# Mutating a minibinder against ribosomal protein bL9

The target was large ribosomal subunit protein bL9, from Bacillota.

Target sequence: MKVILKQDVKGTGKKGAILEVSDGYAKNFLLKKGLAEQASSVAVNSLKLQKEAEERKRAEEIREIKELAAKIDKTEVTLSIKCGENGKVFGSVTSKEIASKLEDLGFAVDKKKIQLKDAIKNVGIYPVEIRMMEGVIAKIAVKVIPEEK

Starting binder: SRFRGMSREELREEERKLEEDLRENKLWLKNQPKVIKIVIKEHREKLKKAKSREERRKIIRKLRSDMRLLRRAMRIIRARIRELRRLLREVRR

The predicted pose of the binder on its target:
């Protein structure tokens, strides 16, 4: 007899599992105690539809992340930093500042996803990668310009 | 001099800090040809996608601006390296 477990049953399986068990075990224990229901075509179809809906939701989430990465890709972020006469630079640019500038441009990006090995301590142009998710990378240019005194 | 009155241990620590700073700045400068290549490549890719003469002009103006920033950044770092070398000569006397 095929059954669908309504809850975890020790020694039998996890909630939602479809299992072949002996008729006696099903009728006298699992079904009688409400721990499982007989797998009907309706119950099997309902689980299939739920799984398909979850898969569509996950695929949509991934598509949205990829679309956001495409919008961010090749974006330029400009920050200023104070410079002294002897090439001394005051302060630094971290992932926090980069994330803040991206947010100002309309992109909500977690600073932890910004791949910055060390804080930026000089003027210049810094190619920076953002790992949006597994296998999805956006590449930006962080431009650090000297601030007027 | 800024090292006047320092103990032998204090002078060794200052020398170590200056040497690390110099190494970091030299490494930064050594990496700039790679950064320049990346910037040029990015602008070339944008030029391939450009649909109009005005769009191409805008991309070229941005490339020129980026090159000016990179040259300025390298000048700043070279000045810092010169200063660090001067300070190292002073601390080692």
């Amino acid at each position: 007899m095929k059954v669908i477990l309504k809850q975890d049953v020790k020694g039998t399986g996890k909630k939602g599992a479809i299992l072949e068990v002996s008729d006696g075990y099903a009728k006298n224990f699992l079904l009688k105690k409400g721990l499982a229901e007989q797998a009907s075509s309706v119950a099997v179809n309902s689980l299939k539809l739920q799984k398909e809906a979850e898969e569509r939701k996950r695929a949509e989430e991934i598509r949205e992340i990829k679309e956001l990465a495409a919008k961010i890709d090749k974006t330029e972020v400009t920050l200023s930093i104070k410079c002294g006469e002897n090439g001394k630079v005051f302060g630094s640019v971290t992932s926090k500042e980069i994330a803040s500038k991206l947010e100002d441009l309309g992109f909500a990006v977690d600073k932890k996803k910004i791949q910055l090995k060390d804080a930026i301590k000089n003027v210049g142009i810094y190619p920076v990668e953002i790992r949006m998710m597994e296998g999805v990378i956006a590449k930006i240019a962080v431009k650090v310009i000297p601030e007027e005194k | 001099s800024r090292f006047r009155g320092m103990s032998r241990e204090e002078l060794r620590e200052e020398e170590r800090k200056l040497e690390e700073d110099l190494r970091e700045n030299k490494l930064w400068l050594k990496n700039q040809p790679k950064v320049i290549k990346i910037v040029i490549k990015e602008h070339r890719e944008k030029l391939k996608k450009a649909k109009s003469r005005e769009e191409r002009r805008k991309i070229i103006r941005k490339l020129r601006s980026d090159m000016r920033l990179l040259r300025r950044a390298m000048r700043i770092i070279r000045a810092r390296i010169r200063e660090l070398r001067r300070l190292l000569r002073e601390v080692r006397r």

All structures and binding effects described here, however plausible, were computed rather than measured.

## Candidate 1: W28G/I76S

The W28G/I76S variant was predicted to bind the target far worse than the starting design, which remained the template for further mutations. Binder Trp28 had rested against target Asn122 and Tyr126, hydrogen bonding to the latter, while binder Ile76 had met target Gly87 and Val123. With both side chains cut back, no reliable binding arrangement emerged, probably because too much nonpolar surface was gone.

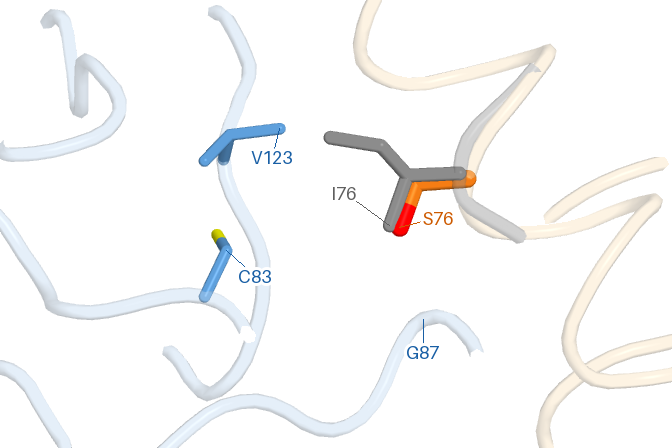
I76S overlaid on the template's pose near target Cys83, Gly87 and Val123, with the old side chain gray, the new one orange and target residues blue. Throughout, dashed lines are the polar contacts of just the one model drawn; the description keeps to bonds found in a majority of the models.

## Candidate 2: I77N/R80T

Introduced into the binder, I77N/R80T gave a lower predicted affinity. Binder Ile77 had packed against target Asn122, which the polar Asn77 only grazed. Binder Arg80 had reached target Gly87, whereas the shorter Thr80 found no lasting partner. A new contact between binder Leu69 and target Lys143 apparently did not make up for these losses, and the template stayed.

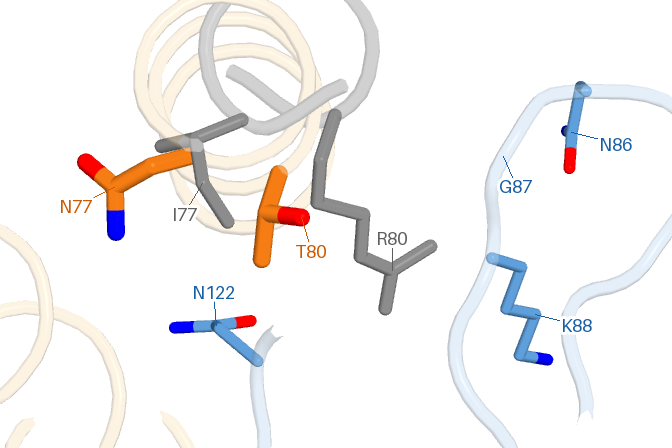
I77N and R80T beside target Asn86, Gly87, Lys88 and Asn122.

## Candidate 3: R44M/A73G

The model indicated that R44M/A73G strengthened the interface. Binder position 44, in the first helix, made no steady target contact as either arginine or methionine. In the second helix, Ala73 had sat against target Val123, which Gly73 only brushed. These contacts did not explain the gain. Removing a methyl group may have let the helix settle more comfortably, but neither mutation was tested alone. Both were carried forward in the new template.

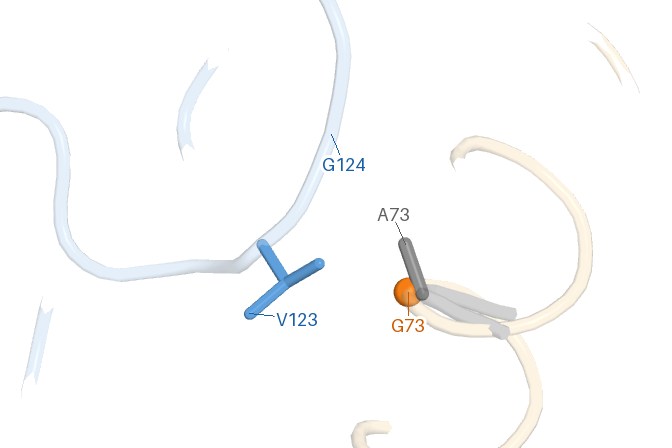
A73G next to target Val123 and Gly124.

## Candidate 4: L69M/L70W

For L69M/L70W, the model returned severely impaired binding. In the template, binder Leu69 lay against target Gly124, Ile125 and Ile145, and binder Leu70 also touched Ile125. The leucines suited this nonpolar patch on the target's strands, where a bulky tryptophan may not have fitted. The candidate could not be placed with confidence and was dropped.

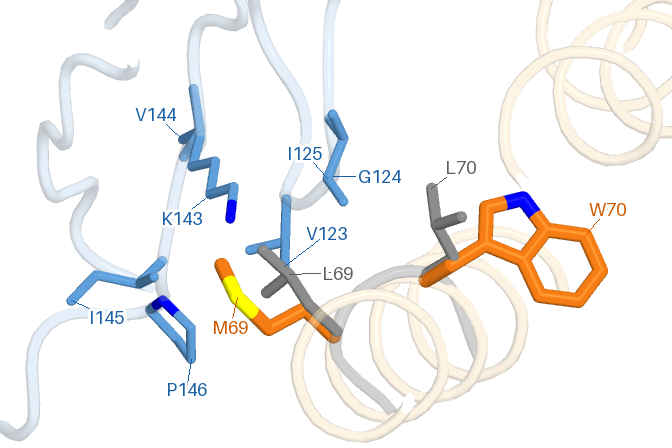
L69M and L70W overlaid on the template's pose near target Gly124, Ile125 and Ile145.

## Candidate 5: W28M/A79I

W28M/A79I left the binder about equally potent in predicted binding, so the template was unchanged. Binder Met28 lost the tryptophan's packing and hydrogen bond with target Tyr126 and scarcely reached Asn122. Binder Ile79, however, pressed against target Asn86 and Gly87, which alanine had only skimmed.

Elsewhere, binder Glu24 gained a salt bridge to target Lys121, binder Leu69 reached target Val123, and the binder's Gly73 backbone hydrogen bonded to target Asn122. Binder Arg72 lost its salt bridge to target Glu148, and binder Arg80 its backbone hydrogen bond to target Asn86. Gains and losses plausibly cancelled.

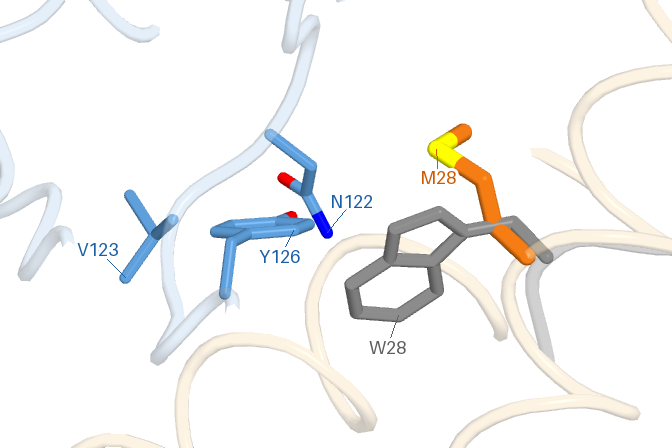
W28M beside target Asn122, Val123 and Tyr126.

## Candidate 6: R72S/A79Q

The R72S/A79Q variant bound far worse in the prediction, formed no convincing complex and was set aside. Binder Arg72 had leaned on target Pro146 and paired with target Glu148, and serine offered neither its reach nor its charge. Binder Gln79 also added polar bulk near target Asn86 and Gly87, so either mutation could have been responsible.

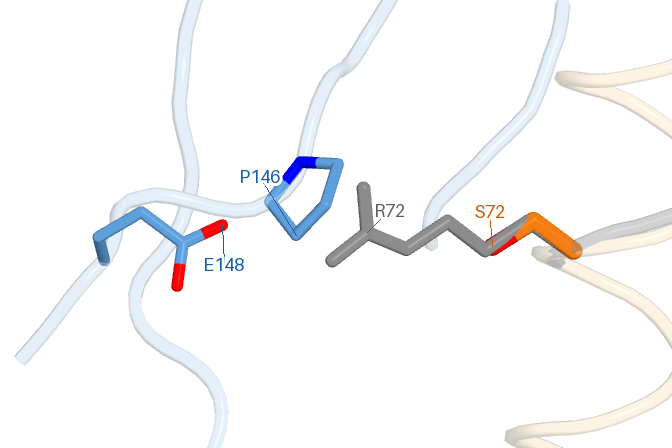
R72S overlaid on the template's pose near target Pro146 and Glu148.

## Candidate 7: K62L/D66E

With K62L/D66E in the binder, computed affinity was badly compromised. Binder Lys62 had formed a salt bridge with target Glu76, while binder Asp66 had formed one with target Lys143 and touched Ile125. Leucine removed the first charge pair. Glutamate kept its charge, but its extra carbon may have spoiled the fit. No dependable pose emerged, and the template stood.

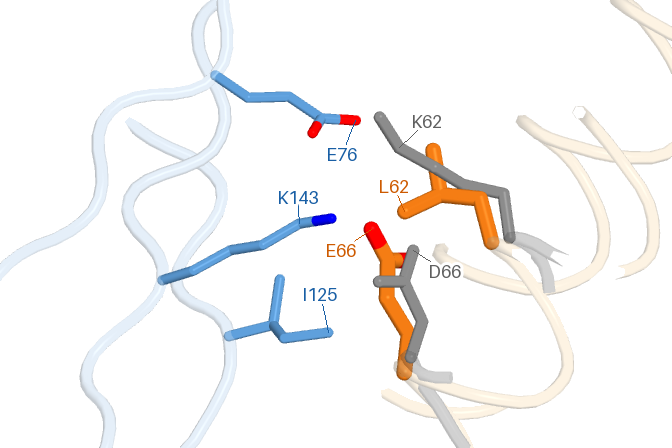
K62L and D66E overlaid on the template's pose near target Glu76, Ile125 and Lys143.

## Candidate 8: L69F/E83K

According to the model, L69F/E83K greatly weakened the interface, and it was not kept. The binder's placement became uncertain. A rigid phenylalanine ring may have been too large for Leu69's seat on target Gly124, Ile125 and Ile145, though reversing the charge of binder Glu83, which had touched target Asn86, could also have contributed.

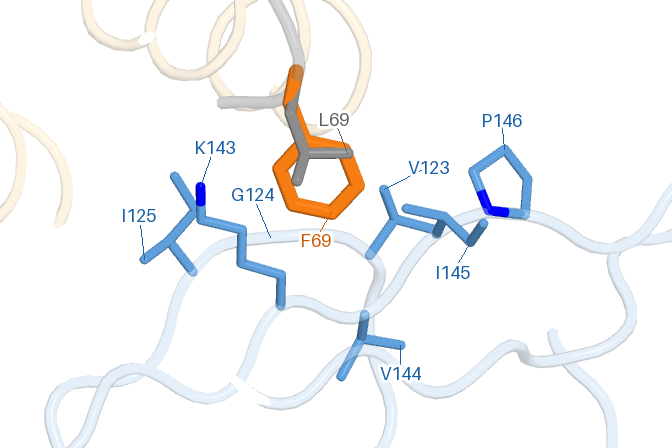
L69F overlaid on the template's pose near target Gly124, Ile125 and Ile145.

## Candidate 9: L69F/G73Y

The prediction for L69F/G73Y was sharply impaired binding, with no trustworthy pose. Binder Gly73 had made only glancing contact with target Val123, but that need not have meant there was room to spare. Aromatic rings at binder positions 69 and 73, one helical turn apart, probably crowded the target's Val123 to Ile125 stretch. The template was retained.

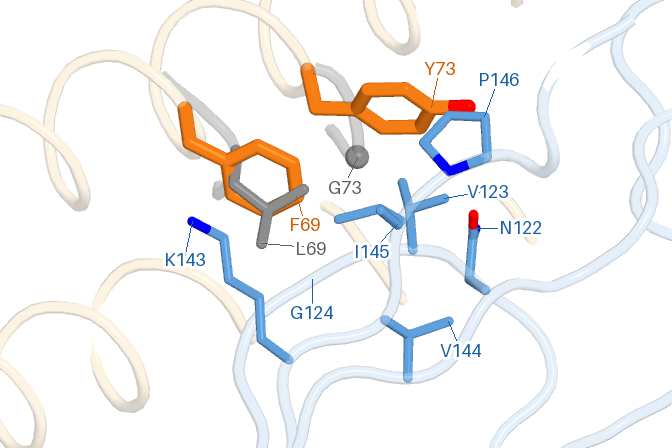
L69F and G73Y near target Asn122, Val123, Gly124 and Ile145.

## Candidate 10: L70I/R72G

L70I/R72G rendered the binder far less potent in modelled binding and was discarded. Glycine removed the binder side chain that had engaged target Pro146 and Glu148, and two consecutive glycines may have loosened the helix. Isoleucine kept binder position 70 nonpolar but changed the shape offered to target Ile125. No clear binding mode remained.

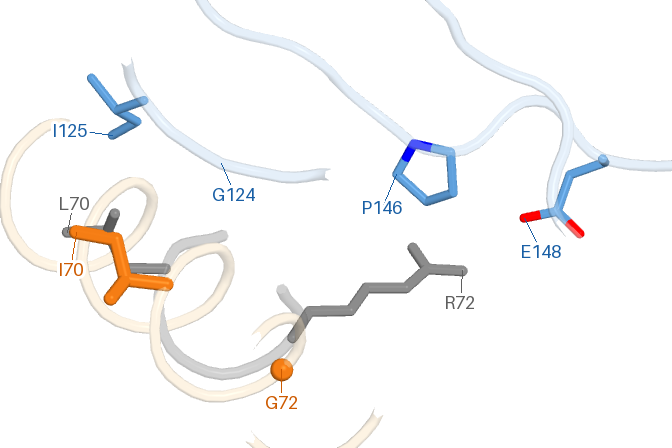
L70I and R72G overlaid on the template's pose near target Ile125, Pro146 and Glu148.

## Candidate 11: D66F/L69N

The D66F/L69N variant was expected to bind much worse than the template. Phenylalanine could not replace binder Asp66's salt bridge to target Lys143, and binder Asn69 put a polar amide where leucine had covered target Ile125 and Ile145. Both looked like chemical mismatches. The candidate had no reliable pose and went no further.

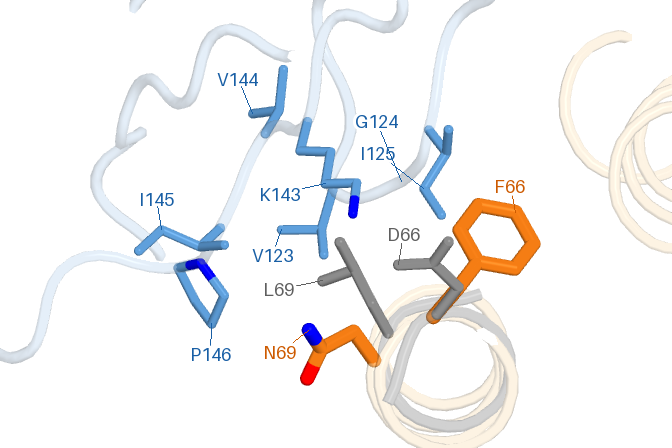
D66F and L69N overlaid on the template's pose near target Ile125, Lys143 and Ile145.

## Candidate 12: G73K/R80I

Introducing G73K/R80I cut predicted affinity steeply, and the template stayed. Binder Arg80 had lain along target Gly87 and Lys88, despite the lysine's like charge, and shared a backbone hydrogen bond with target Asn86. Isoleucine may have disturbed this loop contact, while binder Lys73 may have crowded target Val123. The complex was too uncertain to tell.

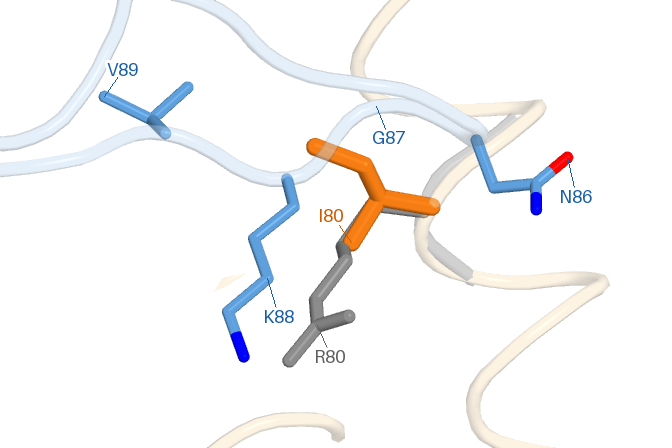
R80I overlaid on the template's pose near target Asn86, Gly87, Lys88 and Val89.

## Candidate 13: V35I/G73E

The model suggested that V35I/G73E weakened the interface drastically, leaving no credible pose. Binder Val35 had lightly touched target Ile125 and Pro127, and isoleucine added just one carbon. Placing a charged glutamate opposite the target's nonpolar Val123 seemed the likelier cause, although it was not isolated. Neither mutation was kept.

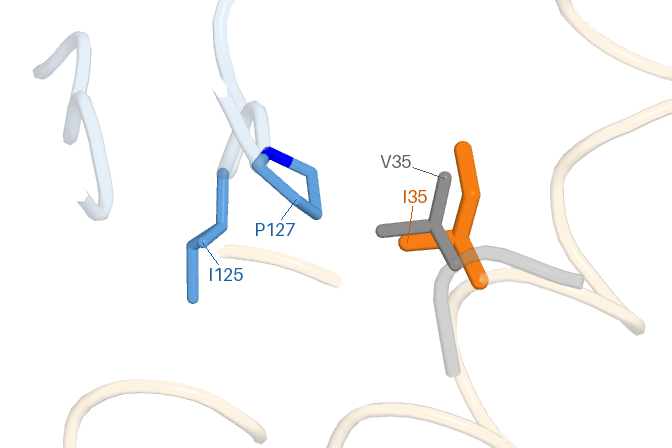
V35I overlaid on the template's pose near target Ile125 and Pro127.

## Candidate 14: D66Y/E83Q

For D66Y/E83Q, the computed result was heavily impaired binding. Tyrosine put a large neutral ring where binder Asp66 had met target Ile125 and paired with Lys143. That was probably more disruptive than the modest change at binder position 83, beside target Asn86. The binder found no well-defined position, and the template held.

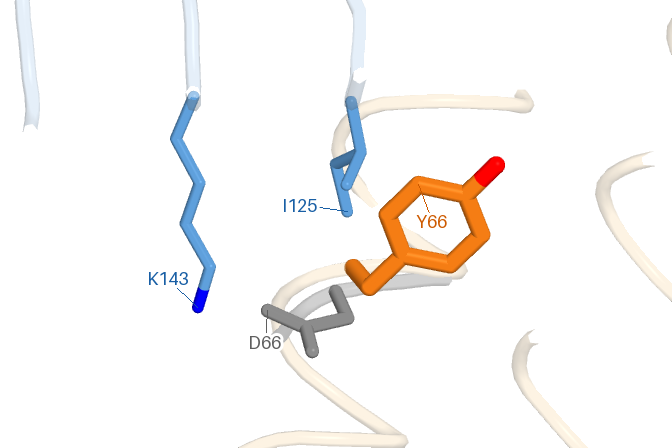
D66Y overlaid on the template's pose near target Ile125 and Lys143.

## Candidate 15: L70Y/G73V

L70Y/G73V made the binder much less potent at binding in the prediction, and it was rejected. Tyrosine enlarged the binder side chain that had rested on target Ile125, and valine added a branched group facing target Val123. No firm pose resulted, which suggested that even largely nonpolar additions could overfill this region.

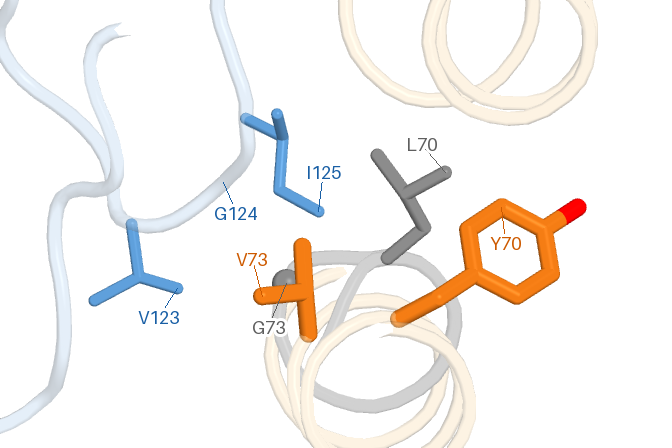
L70Y and G73V beside target Val123, Gly124 and Ile125.

## Candidate 16: L69S/L70K

The L69S/L70K variant was computed to bind far worse and could not be positioned reliably. The two binder leucines that had covered target Ile125 became a small polar residue and a charged one. This most likely removed the hydrophobic center of the interface. The template again remained.

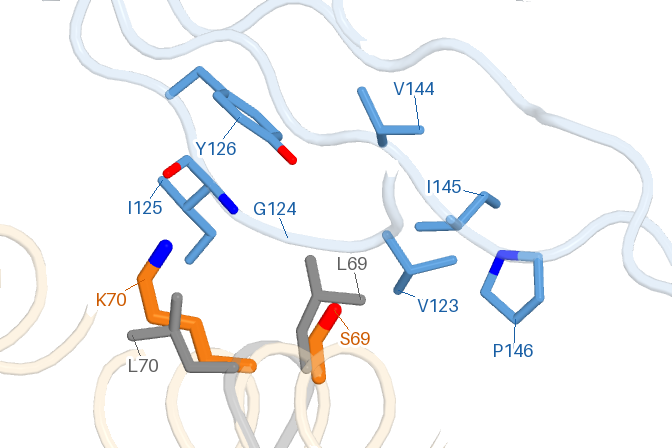
L69S and L70K overlaid on the template's pose near target Gly124, Ile125 and Ile145.

## Candidate 17: N25K/I76M

Built into the binder, N25K/I76M gave improved predicted affinity. Binder Met76 kept isoleucine's contacts with target Gly87 and Val123 and also reached target Cys83, as a longer, flexible side chain can. Binder Asn25 had grazed target Asn122, whereas Lys25 had no stable partner. Methionine therefore seemed the likelier contributor, though it was never tested alone.

Elsewhere, binder Val35 settled onto target Pro127, binder Leu69 reached target Val123, and the binder's Gly73 backbone hydrogen bonded to target Asn122. Binder Arg72 lost its salt bridge to target Glu148. Both mutations joined the template.

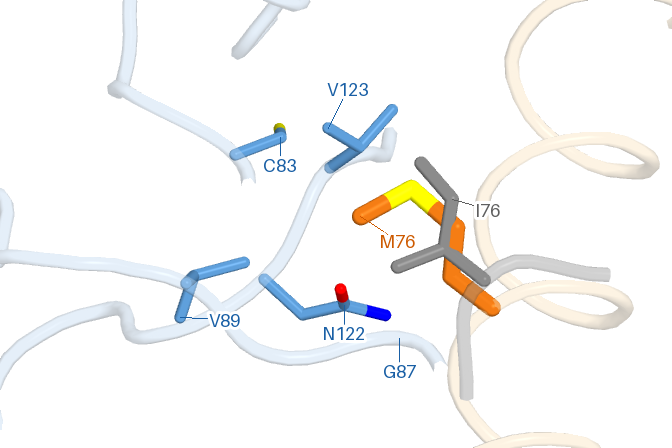
I76M among target Cys83, Gly87, Val89, Asn122 and Val123.

## Candidate 18: E45R/K62M

In the model, E45R/K62M left the interface about as strong as before, and it was not adopted. Binder position 45 only brushed target Lys74, whichever charge it carried. Binder Met62 gave up the salt bridge to target Glu76, but binder Lys46 formed one instead, which may have compensated. This tolerance hinted that D66E was the more damaging half of candidate 7, although the template and the replacement at position 62 differed.

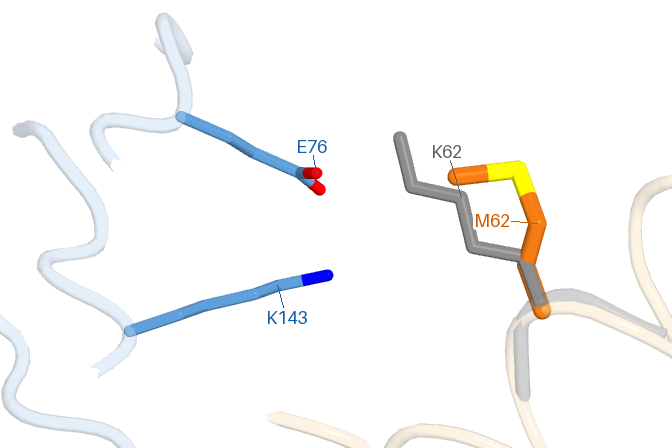
K62M beside target Glu76 and Lys143.

## The final design: N25K/R44M/A73G/I76M

Candidate 17 was the best overall, carrying R44M/A73G together with N25K/I76M. It was predicted to bind far better than the starting design, and its interface was modelled with confidence.

Final binder: SRFRGMSREELREEERKLEEDLREKKLWLKNQPKVIKIVIKEHMEKLKKAKSREERRKIIRKLRSDMRLLRRGMRMIRARIRELRRLLREVRR

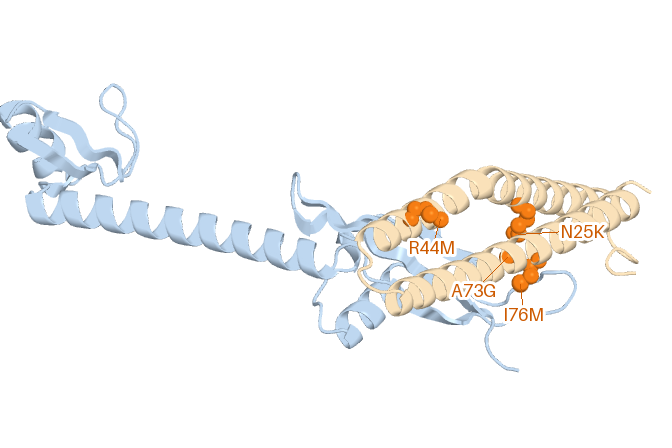
The whole final complex, with the target pale blue, the binder pale orange and side chains that differ from the start as orange spheres.

## What this target wants from a binder

Mutations always came in pairs, so preferences at single positions are inferences. The predictions favored a closely fitted nonpolar center, with binder Leu69 and Leu70 on target Ile125 and Leu69 extending to Val123, Gly124 and Ile145. Binder Val35, Ile38 and Val39 added packing around target Ile125 and Pro127. The best design had glycine at position 73, its backbone bonded to target Asn122, and a flexible methionine at 76, reaching target Cys83, Gly87 and Val123.

Around that center, the predictions favored the binder's short, acidic Asp66 opposite target Lys143, its long Arg72 against target Pro146, and its Ile77 and Arg80 against the target loops bearing Asn122 and Gly87. Other contacts appeared negotiable. The salt bridge to target Glu148 was dispensable, either binder Lys62 or Lys46 could pair with target Glu76, and binder Trp28 could give way to methionine when A79I accompanied it.

The changes to avoid were those that recurred in candidates with large predicted losses: replacing binder Leu69 or Leu70, even with other nonpolar residues, enlarging Asp66, shortening Arg72, or putting anything larger than alanine at position 73.